Nanobody variants against a bacterial addiction module antidote protein

The target was a bacterial addiction module antidote protein, with the sequence: MKHMTDYESDLHEWLKSPKNAAAYLNAVLEEGDKSAMLLALREVAQANGGMAAIAERSHVKRESLYQMLSKRGNPELTSLFNVLHGMGLTITIQPMQKVEA

The starting nanobody had the sequence: EVQLVESGGGVVQPGGSLRLSCAASGFTLRKHRMSWVRQAPGKGPEWVSSIYPRSAAPLYADSVKGRFTISRDNSKNTLYLQMNSLRPEDTALYYCAKEIFPSKSLEYSSQGTLVTVSS

Folding the sequences together gives this model.
């Protein structure tokens, strides 16, 4: 099996667009895996100025942002809202769609 | 053993269309994030498109959005890339890949399928 990691730099550049970042986060969120969502949030943060810049815009301490978005993180709902707003993003709720087998 | 076998490449004129196929074996394609990646001669790999296990809309690189469509047929365990309005800059070796979490690396097992867009 061959492996490719260069794709991450393409993703990094693509995620600089807020529309693309939202599409990405929505796709990952629908998978229902917390660790995957926390990783996706870190990727968007890195593409949009880095963790320090997001922490500043979100009005959270840098260390707290690293911890809440870590593999074992479990951010409080208010913290998640602040981080998303610091990224220029918001949450909307949609009815669950039936997945075709 | 995980295998991904691409087919459907060829030579087409600008403005033409091709459909690439990727037959998967050794895993259930529907349960994984799947991607198309391409590599033009002398260049590094370029991400093209990704499809997710559930109902989320597929993602596309800006260079192909509106022209390419990723899809899958779960009964055949096969991934597709419909490529329309092809341009010379789409000339590349195309690979399908399975994403490995959490490293985010793309795993592929074949030489890909060659697409050449020229008059």
């Amino acid at each position: 099996m061959k492996h490719m990691t260069d794709y991450e730099s393409d993703l990094h550049e693509w995620l600089k667009s807020p529309k693309n970042a939202a599409a990405y986060l929505n796709a990952v969120l629908e998978e229902g895996d917390k660790s995957a969502m926390l990783l996706a949030l870190r990727e968007v943060a890195q593409a949009n100025g880095g963790m320090a810049a997001i922490a500043e815009r979100s009005h959270v301490k840098r260390e707290s942002l690293y911890q809440m978005l870590s593999k074992r993180g479990n951010p409080e709902l208010t913290s998640l809202f602040n981080v998303l707003h610091g990224m220029g993003l918001t949450i909307t709720i949609q009815p669950m769609q039936k997945v075709e087998a | 053993e995980v295998q991904l076998v691409e087919s459907g490449g060829g030579v087409v004129q600008p403005g033409g269309s091709l459909r690439l196929s990727c037959a998967a074996s050794g895993f259930t394609l529907r349960k994984h994030r799947m991607s198309w990646v391409r590599q033009a001669p002398g260049k590094g790999p370029e991400w093209v498109s990704s499809i997710y296990p559930r109902s989320a809309a597929p993602l596309y690189a800006d260079s192909v959005k509106g022209r390419f469509t990723i899809s899958r047929d779960n009964s055949k365990n096969t991934l597709y890339l419909q490529m329309n309005s092809l341009r010379p800059e789409d000339t590349a070796l195309y690979y399908c890949a399975k994403e490995i979490f959490p490293s985010k690396s793309l795993e592929y097992s074949s030489q890909g399928t060659l697409v050449t867009v020229s008059s």

All structures, and all verdicts on whether binding rose, fell or held steady, were computed rather than measured.

The first mutant carried R54->Y in the nanobody, and its predicted binding fell far below that of the starting design, which served as the reference. R54 had rested against target E30 and hydrogen bonded to its backbone. The mutant could not be placed reliably on the target, so its contacts were unknown. A flexible, positive side chain plausibly suited this acidic patch better than an aromatic ring.

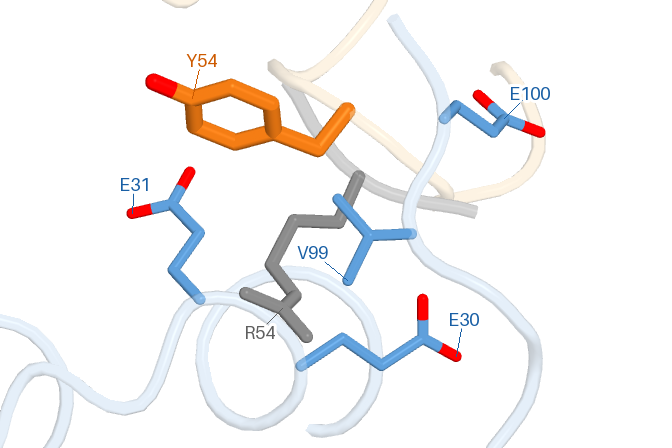
The nanobody mutation R54->Y, with the old side chain in gray, the new one in orange, and target E30, E31, V99 and E100 in blue. Only one of the repeated predictions is pictured each time, with dashes for its possible hydrogen bonds; the text counts only contacts that most of the models share.

With the reference as the baseline, S105->P lowered predicted affinity. Serine and proline alike only grazed target H3, M4 and T5, so direct contacts did not explain the loss. Proline restricts the backbone and may have strained the binder loop. Binder E46 also came near the like charge of target D10.

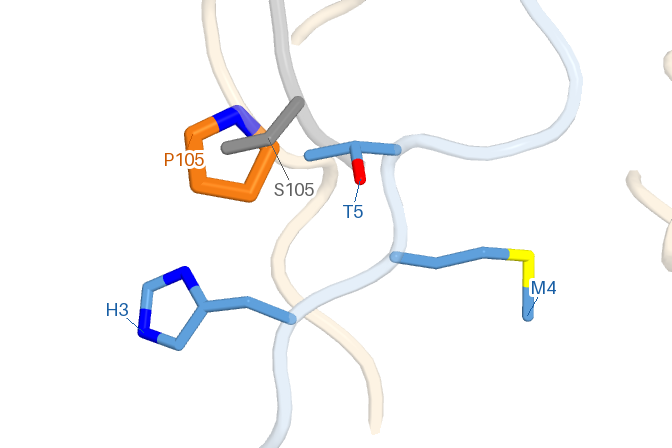
S105->P beside target H3, M4 and T5.

The pair R33->K and Y108->F was expected to weaken the complex greatly. In the reference, R33 formed a salt bridge with target E31, while Y108 lay against target K2, H3 and M4 and made a main-chain hydrogen bond with K2. Although both mutations were conservative, no dependable model of the complex emerged, and the loss could not be assigned to either one.

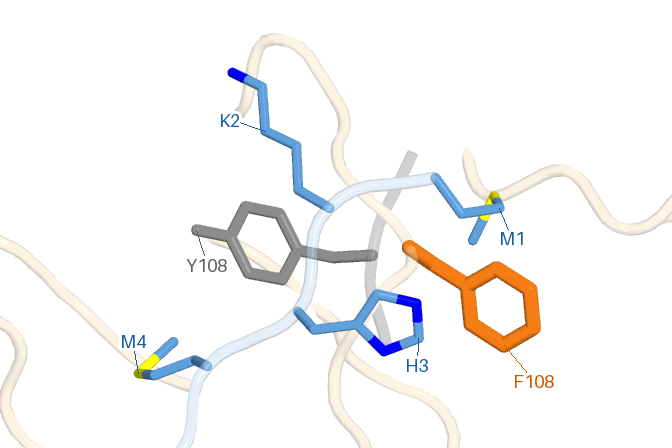
Y108->F, with the mutant superimposed on the reference pose, near target M1, K2, H3 and M4.

With S55->Y, predicted binding stayed about where it was. The serine's hydrogen bonds to target E30 gave way to tyrosine packing against target M96 and V99, and binder A56 picked up contact with E30. New packing may have offset the lost polar contacts. The reference was kept.

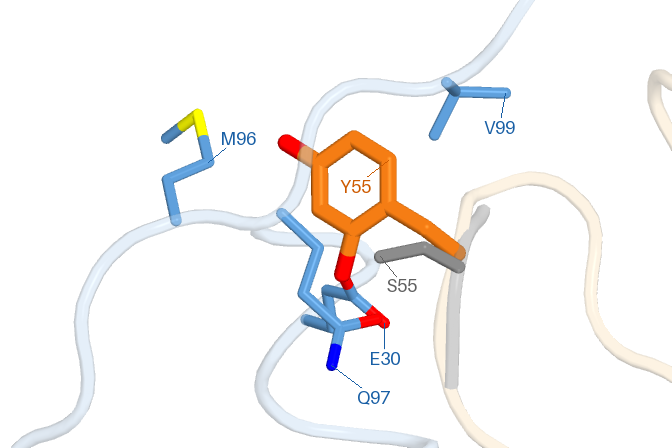
S55->Y among target E30, M96, Q97 and V99.

Relative to the reference, R54->Y combined with K104->H sharply lowered computed affinity. K104 had hydrogen bonded to target Y24, touched L39 and formed a salt bridge with E43, a role that a shorter, mostly neutral histidine would struggle to fill. However, the mutant's position on the target was uncertain, and R54->Y had been very damaging alone, so little could be concluded about the histidine.

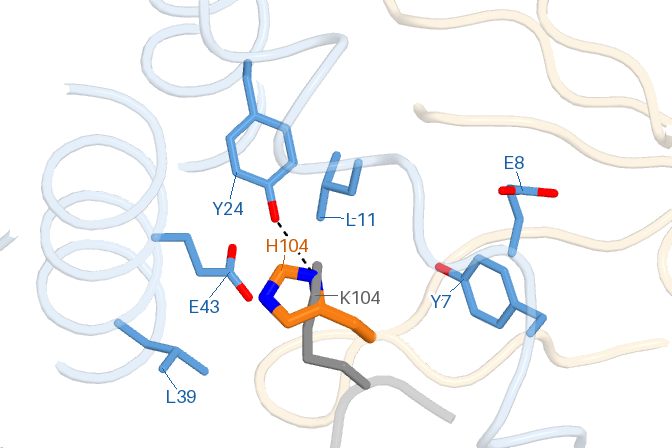
K104->H with target Y7, E8, L11, Y24, L39 and E43.

The mutation L106->V was expected to weaken the complex. Leucine had packed against target Y7 and paired its backbone with that of M4, in the target's N-terminal strand, whereas valine only brushed M1 and K2. Binder W47 also lost its hydrogen bond to target D10, and binder F101 moved from target A36 and L39 to L11 and Y24. In this setting, the shorter side chain may have seated the loop less well.

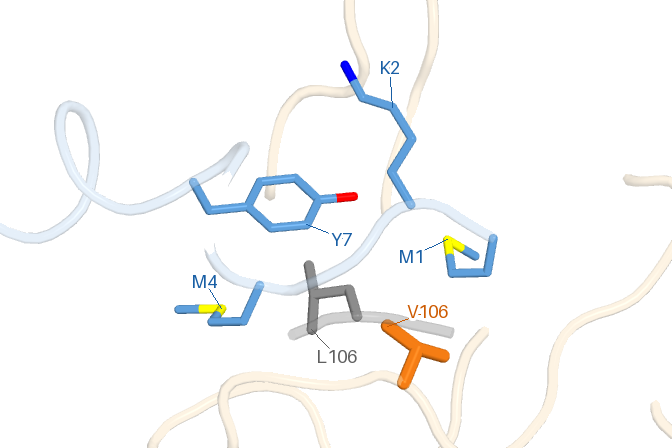
L106->V near target M1, K2, M4 and Y7.

What happened with Y108->E was that modelled binding went down. Glutamate still touched target K2, but lost the tyrosine's backbone hydrogen bond and its packing against H3 and M4. The nanobody shifted on the target, and among other changes binder W47 parted from target Y7. A ring probably covered this strand better than a carboxylate could.

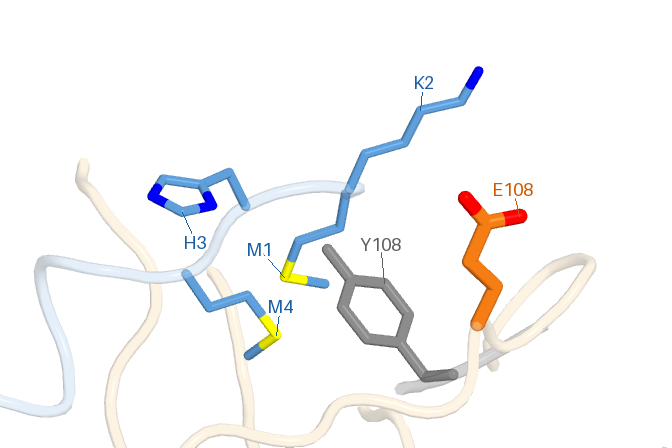
Y108->E alongside target M1, K2, H3 and M4.

Against the same baseline, K104->R together with L106->F reduced predicted affinity. Arginine preserved the salt bridge with target E43 and the contact with L39, but not the hydrogen bond to Y24. Phenylalanine kept the leucine's contacts. Elsewhere, binder P45 left target D6 and binder N74 reached target A101. Either larger side chain might have fitted less well, but their effects were not separated.

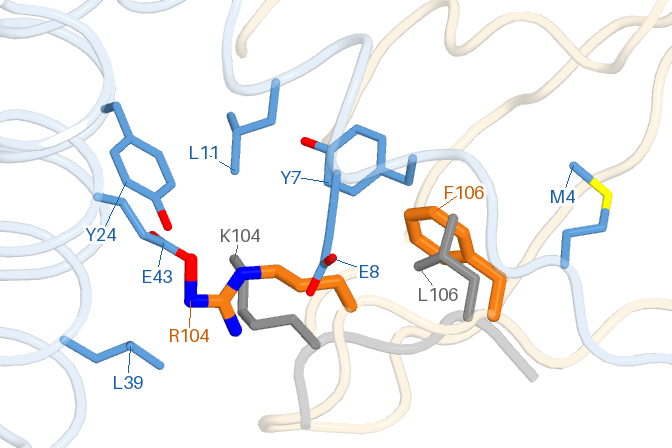
K104->R and L106->F with target M4, Y7, Y24, L39 and E43.

On its own, R33->F was predicted to weaken the complex severely. Phenylalanine could not reproduce the arginine's salt bridge with target E31, and no trustworthy binding arrangement was found. A nonpolar ring was probably a poor neighbour for that glutamate.

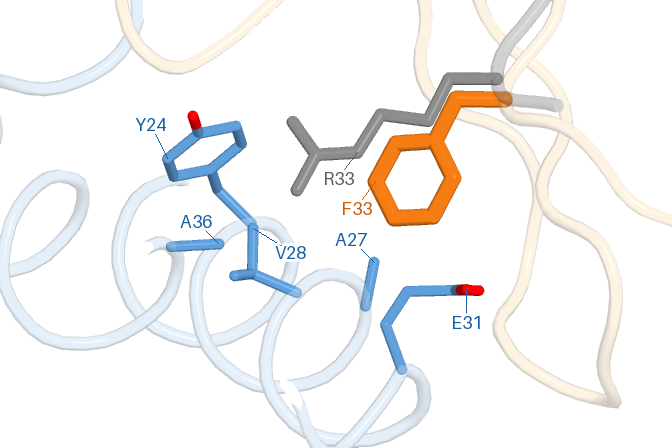
R33->F near target Y24, A27, V28, E31 and A36.

When R33->F was joined by Y52->F, computed binding again dropped far below the reference. F33 made no lasting contact with the target, while F52 added target Y24 and V28 to the tyrosine's contacts with A27 and E31. The nanobody moved, with binder R54 leaving target E30 and both R54 and S55 hydrogen bonding to target E31. Any benefit from the broader packing apparently could not make up for R33->F.

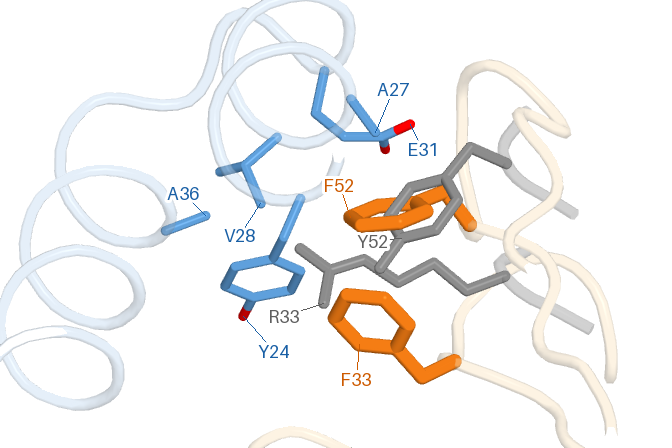
Y52->F and R33->F with target Y24, A27, V28, E31 and A36.

Compared with the reference, Y52->R plus L106->A greatly lowered predicted affinity. The first mutation put a charge where a ring had lain against target A27 and E31, and the second removed most of the side chain that had met target Y7. Both could have cost packing, but the modelled complex was too uncertain to show which mattered.

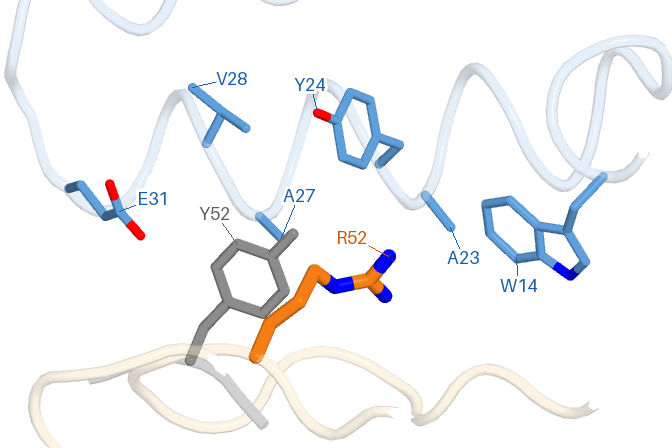
Y52->R near target W14, A23, Y24, A27, V28 and E31.

The combination of S55->G and K104->I was expected to leave the complex much weaker. It removed the serine hydroxyl beside target E30 and the lysine charge paired with target E43, and gave no reliable structure. Since position 55 had tolerated tyrosine, suspicion fell more on the loss of lysine, although glycine could also have loosened its own loop.

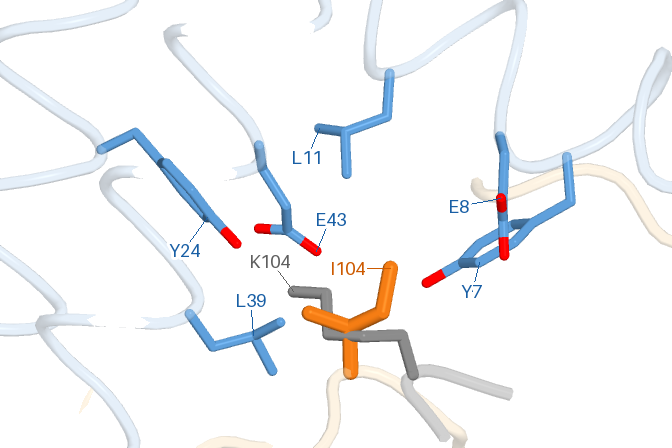
K104->I with target Y7, E8, L11, Y24, L39 and E43.

With Y52->F and R54->K together, predicted binding went up. F52 lay against target Y24, A27, V28 and E31, a wider stretch of helix than tyrosine had covered. K54 still touched target E30, without the arginine's hydrogen bond. Binder F101 lost target L39, binder L106 its backbone bond to target M4, and binder E107 its contact with target M1. A ring without a hydroxyl may have suited the largely nonpolar helix face, but neither mutation was tested alone. Both were carried forward in the new reference.

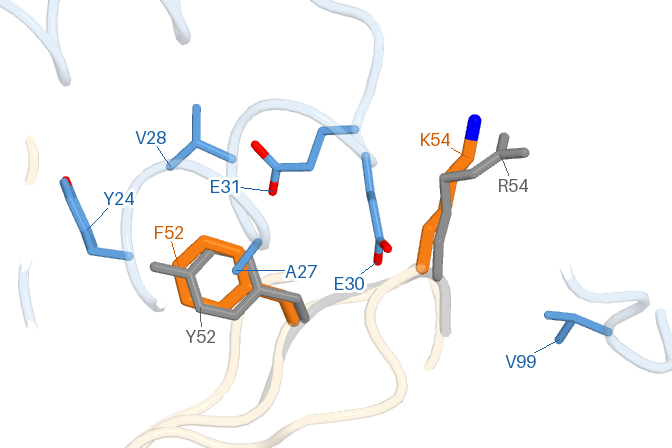
Y52->F and R54->K with target Y24, A27, V28, E30, E31 and V99.

With that double mutant as the baseline, P58->T raised predicted affinity. Neither proline nor threonine made a persistent contact with the target, so the effect was presumably indirect, perhaps through a less constrained backbone. Nearby, binder K54 moved from target E30 to E31, gaining a backbone hydrogen bond, and binder S55 exchanged a hydrogen bond to target E30 for packing. The gain came even though binder R33 lost its salt bridge with target E31. This mutant became the reference.

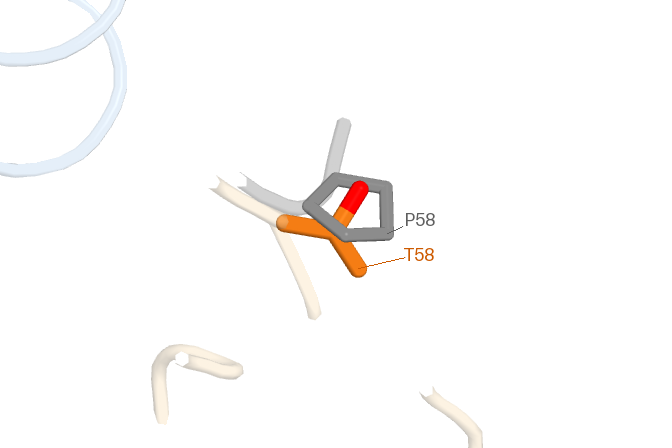
P58->T, with no target residue close enough to be drawn.

The mutation K54->N was expected to weaken the complex. Asparagine kept the backbone hydrogen bond to target E31 and replaced the lysine's packing with a further hydrogen bond. Binder K104 meanwhile gained a bond to target Y24 and lost contact with E8. Length and positive charge seemed to be worth more at position 54 than added hydrogen bonding, and lysine was retained.

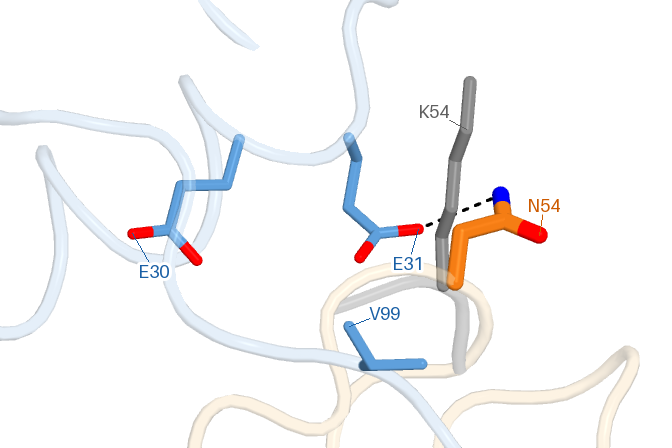
K54->N beside target E30, E31 and V99.

What happened with R30->K was that computed binding stayed roughly level. In the reference, binder R30 formed a salt bridge with target E100, and both touched and hydrogen bonded to A101. Lysine held none of these contacts, which suggested that this hold on the target's C-terminal tail contributed little. The mutation was not carried forward.

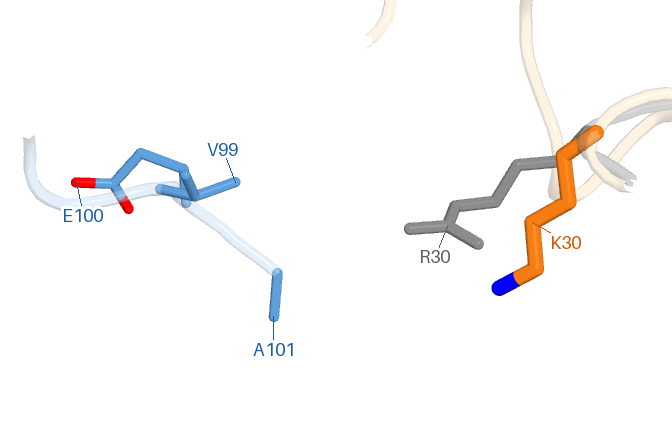
R30->K near target V99, E100 and A101.

Set against the reference, K104->Q lowered predicted affinity by a wide margin. Lysine had run along target Y7, E8 and L11, paired its backbone with that of Y7, and formed a salt bridge with E43. Glutamine made only a hydrogen bond to E43, and losses spread to other contacts, including binder W47 with target D10 and binder E107 with target M4. This single mutation suggested that the site depended on lysine's charge and reach.

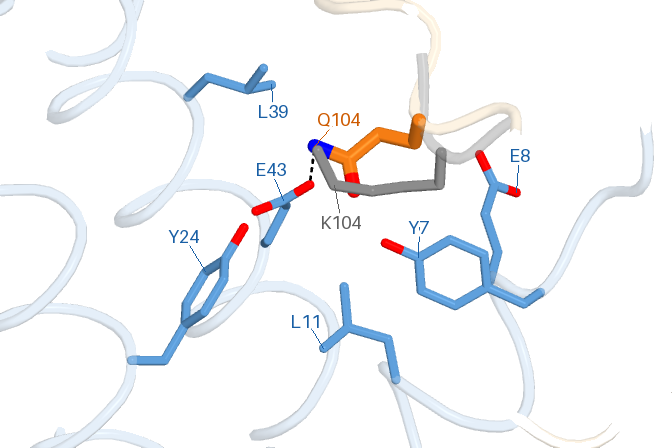
K104->Q with target Y7, E8, L11, Y24, L39 and E43.

Together, K54->H and L106->V were expected to weaken the complex greatly. Histidine gave up the lysine's contacts with target E31 and only skimmed V99 and E100. Valine this time preserved the leucine's contacts with target T5 and Y7, although binder E107 lost target M4. The contacts pointed to position 54, but L106->V had been unfavorable alone in the starting design, so both may have contributed.

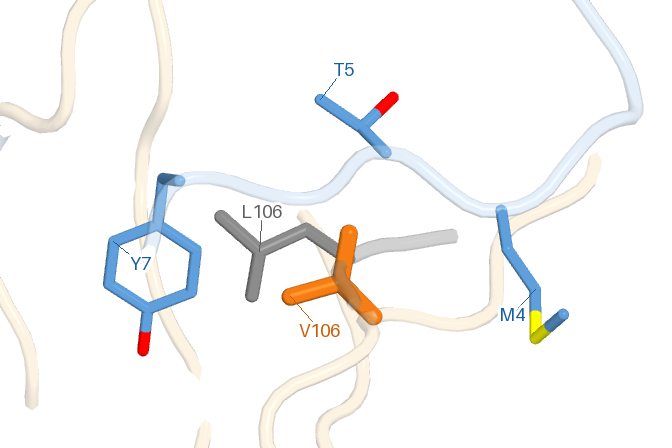
L106->V beside target M4, T5 and Y7.

With I100->L and Y108->H, modelled binding went up. Leucine settled against target M4, which isoleucine had scarcely reached. Histidine kept the tyrosine's packing and backbone pairing with target H3, and made a hydrogen bond to T5 in place of packing against M4 and T5. A close approach between the positive charges of binder K65 and target K19 also disappeared. The new residues may have complemented each other along the strand, though neither could be credited separately. Both were kept.

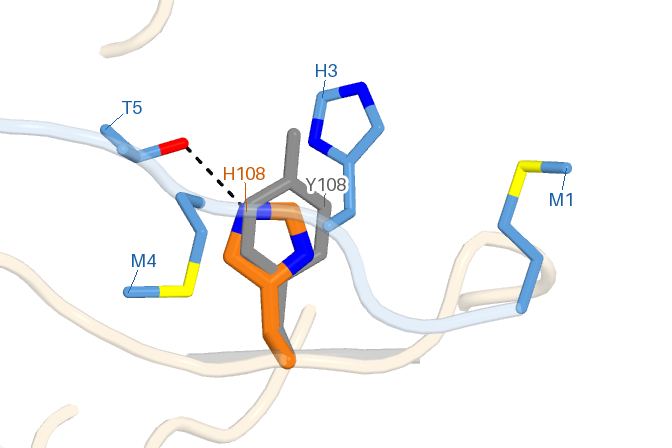
Y108->H alongside target M1, H3, M4 and T5.

That mutant was the best of the series and was predicted to bind far better than the starting design. It carried Y52->F, R54->K, P58->T, I100->L and Y108->H, and its interface was modelled with confidence.

Its sequence was: EVQLVESGGGVVQPGGSLRLSCAASGFTLRKHRMSWVRQAPGKGPEWVSSIFPKSAATLYADSVKGRFTISRDNSKNTLYLQMNSLRPEDTALYYCAKELFPSKSLEHSSQGTLVTVSS

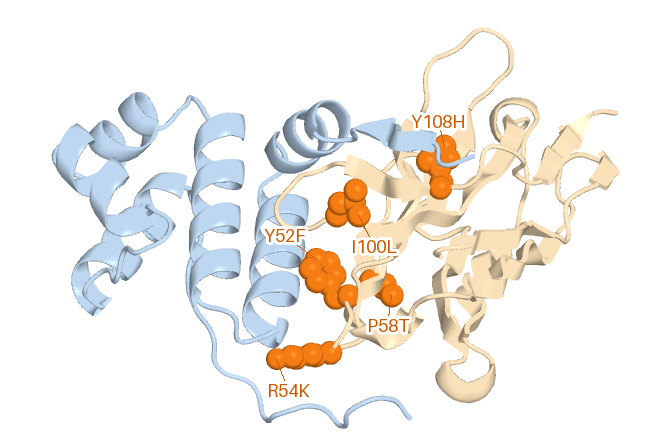
The whole final complex, with the target in pale blue, the nanobody in pale orange, and the side chains that differ from the start as orange spheres.

Overall, the predictions favored a binder that paired its backbone with the target's N-terminal segment, with binder positions 104, 106 and 108 bonded to target Y7, T5 and H3, respectively. Lysine was preferred at 104, where it reached target E43, and leucine at 106, against target Y7. Position 108 did better with a ring than with glutamate, and best with histidine accompanied by binder L100 on target M4.

On the target's helices, the favored design placed binder F52 against target Y24, A27 and V28, and a long, positive side chain at 54 beside target E30 and E31, with threonine preferred to proline at 58. Binder W47 and L59 packed against target W14, and binder F101 against target A36 and L39, though these positions were never varied. Binder positions 30 and 55 each tolerated the one substitution tried alone.

The predictions argued against proline at 105, a shorter side chain at 106, an acid at 108, and neutral replacements at 54 or 104. They also favored keeping arginine at 33: its salt bridge was absent from the final model, yet every mutant that replaced it was predicted to bind far more weakly.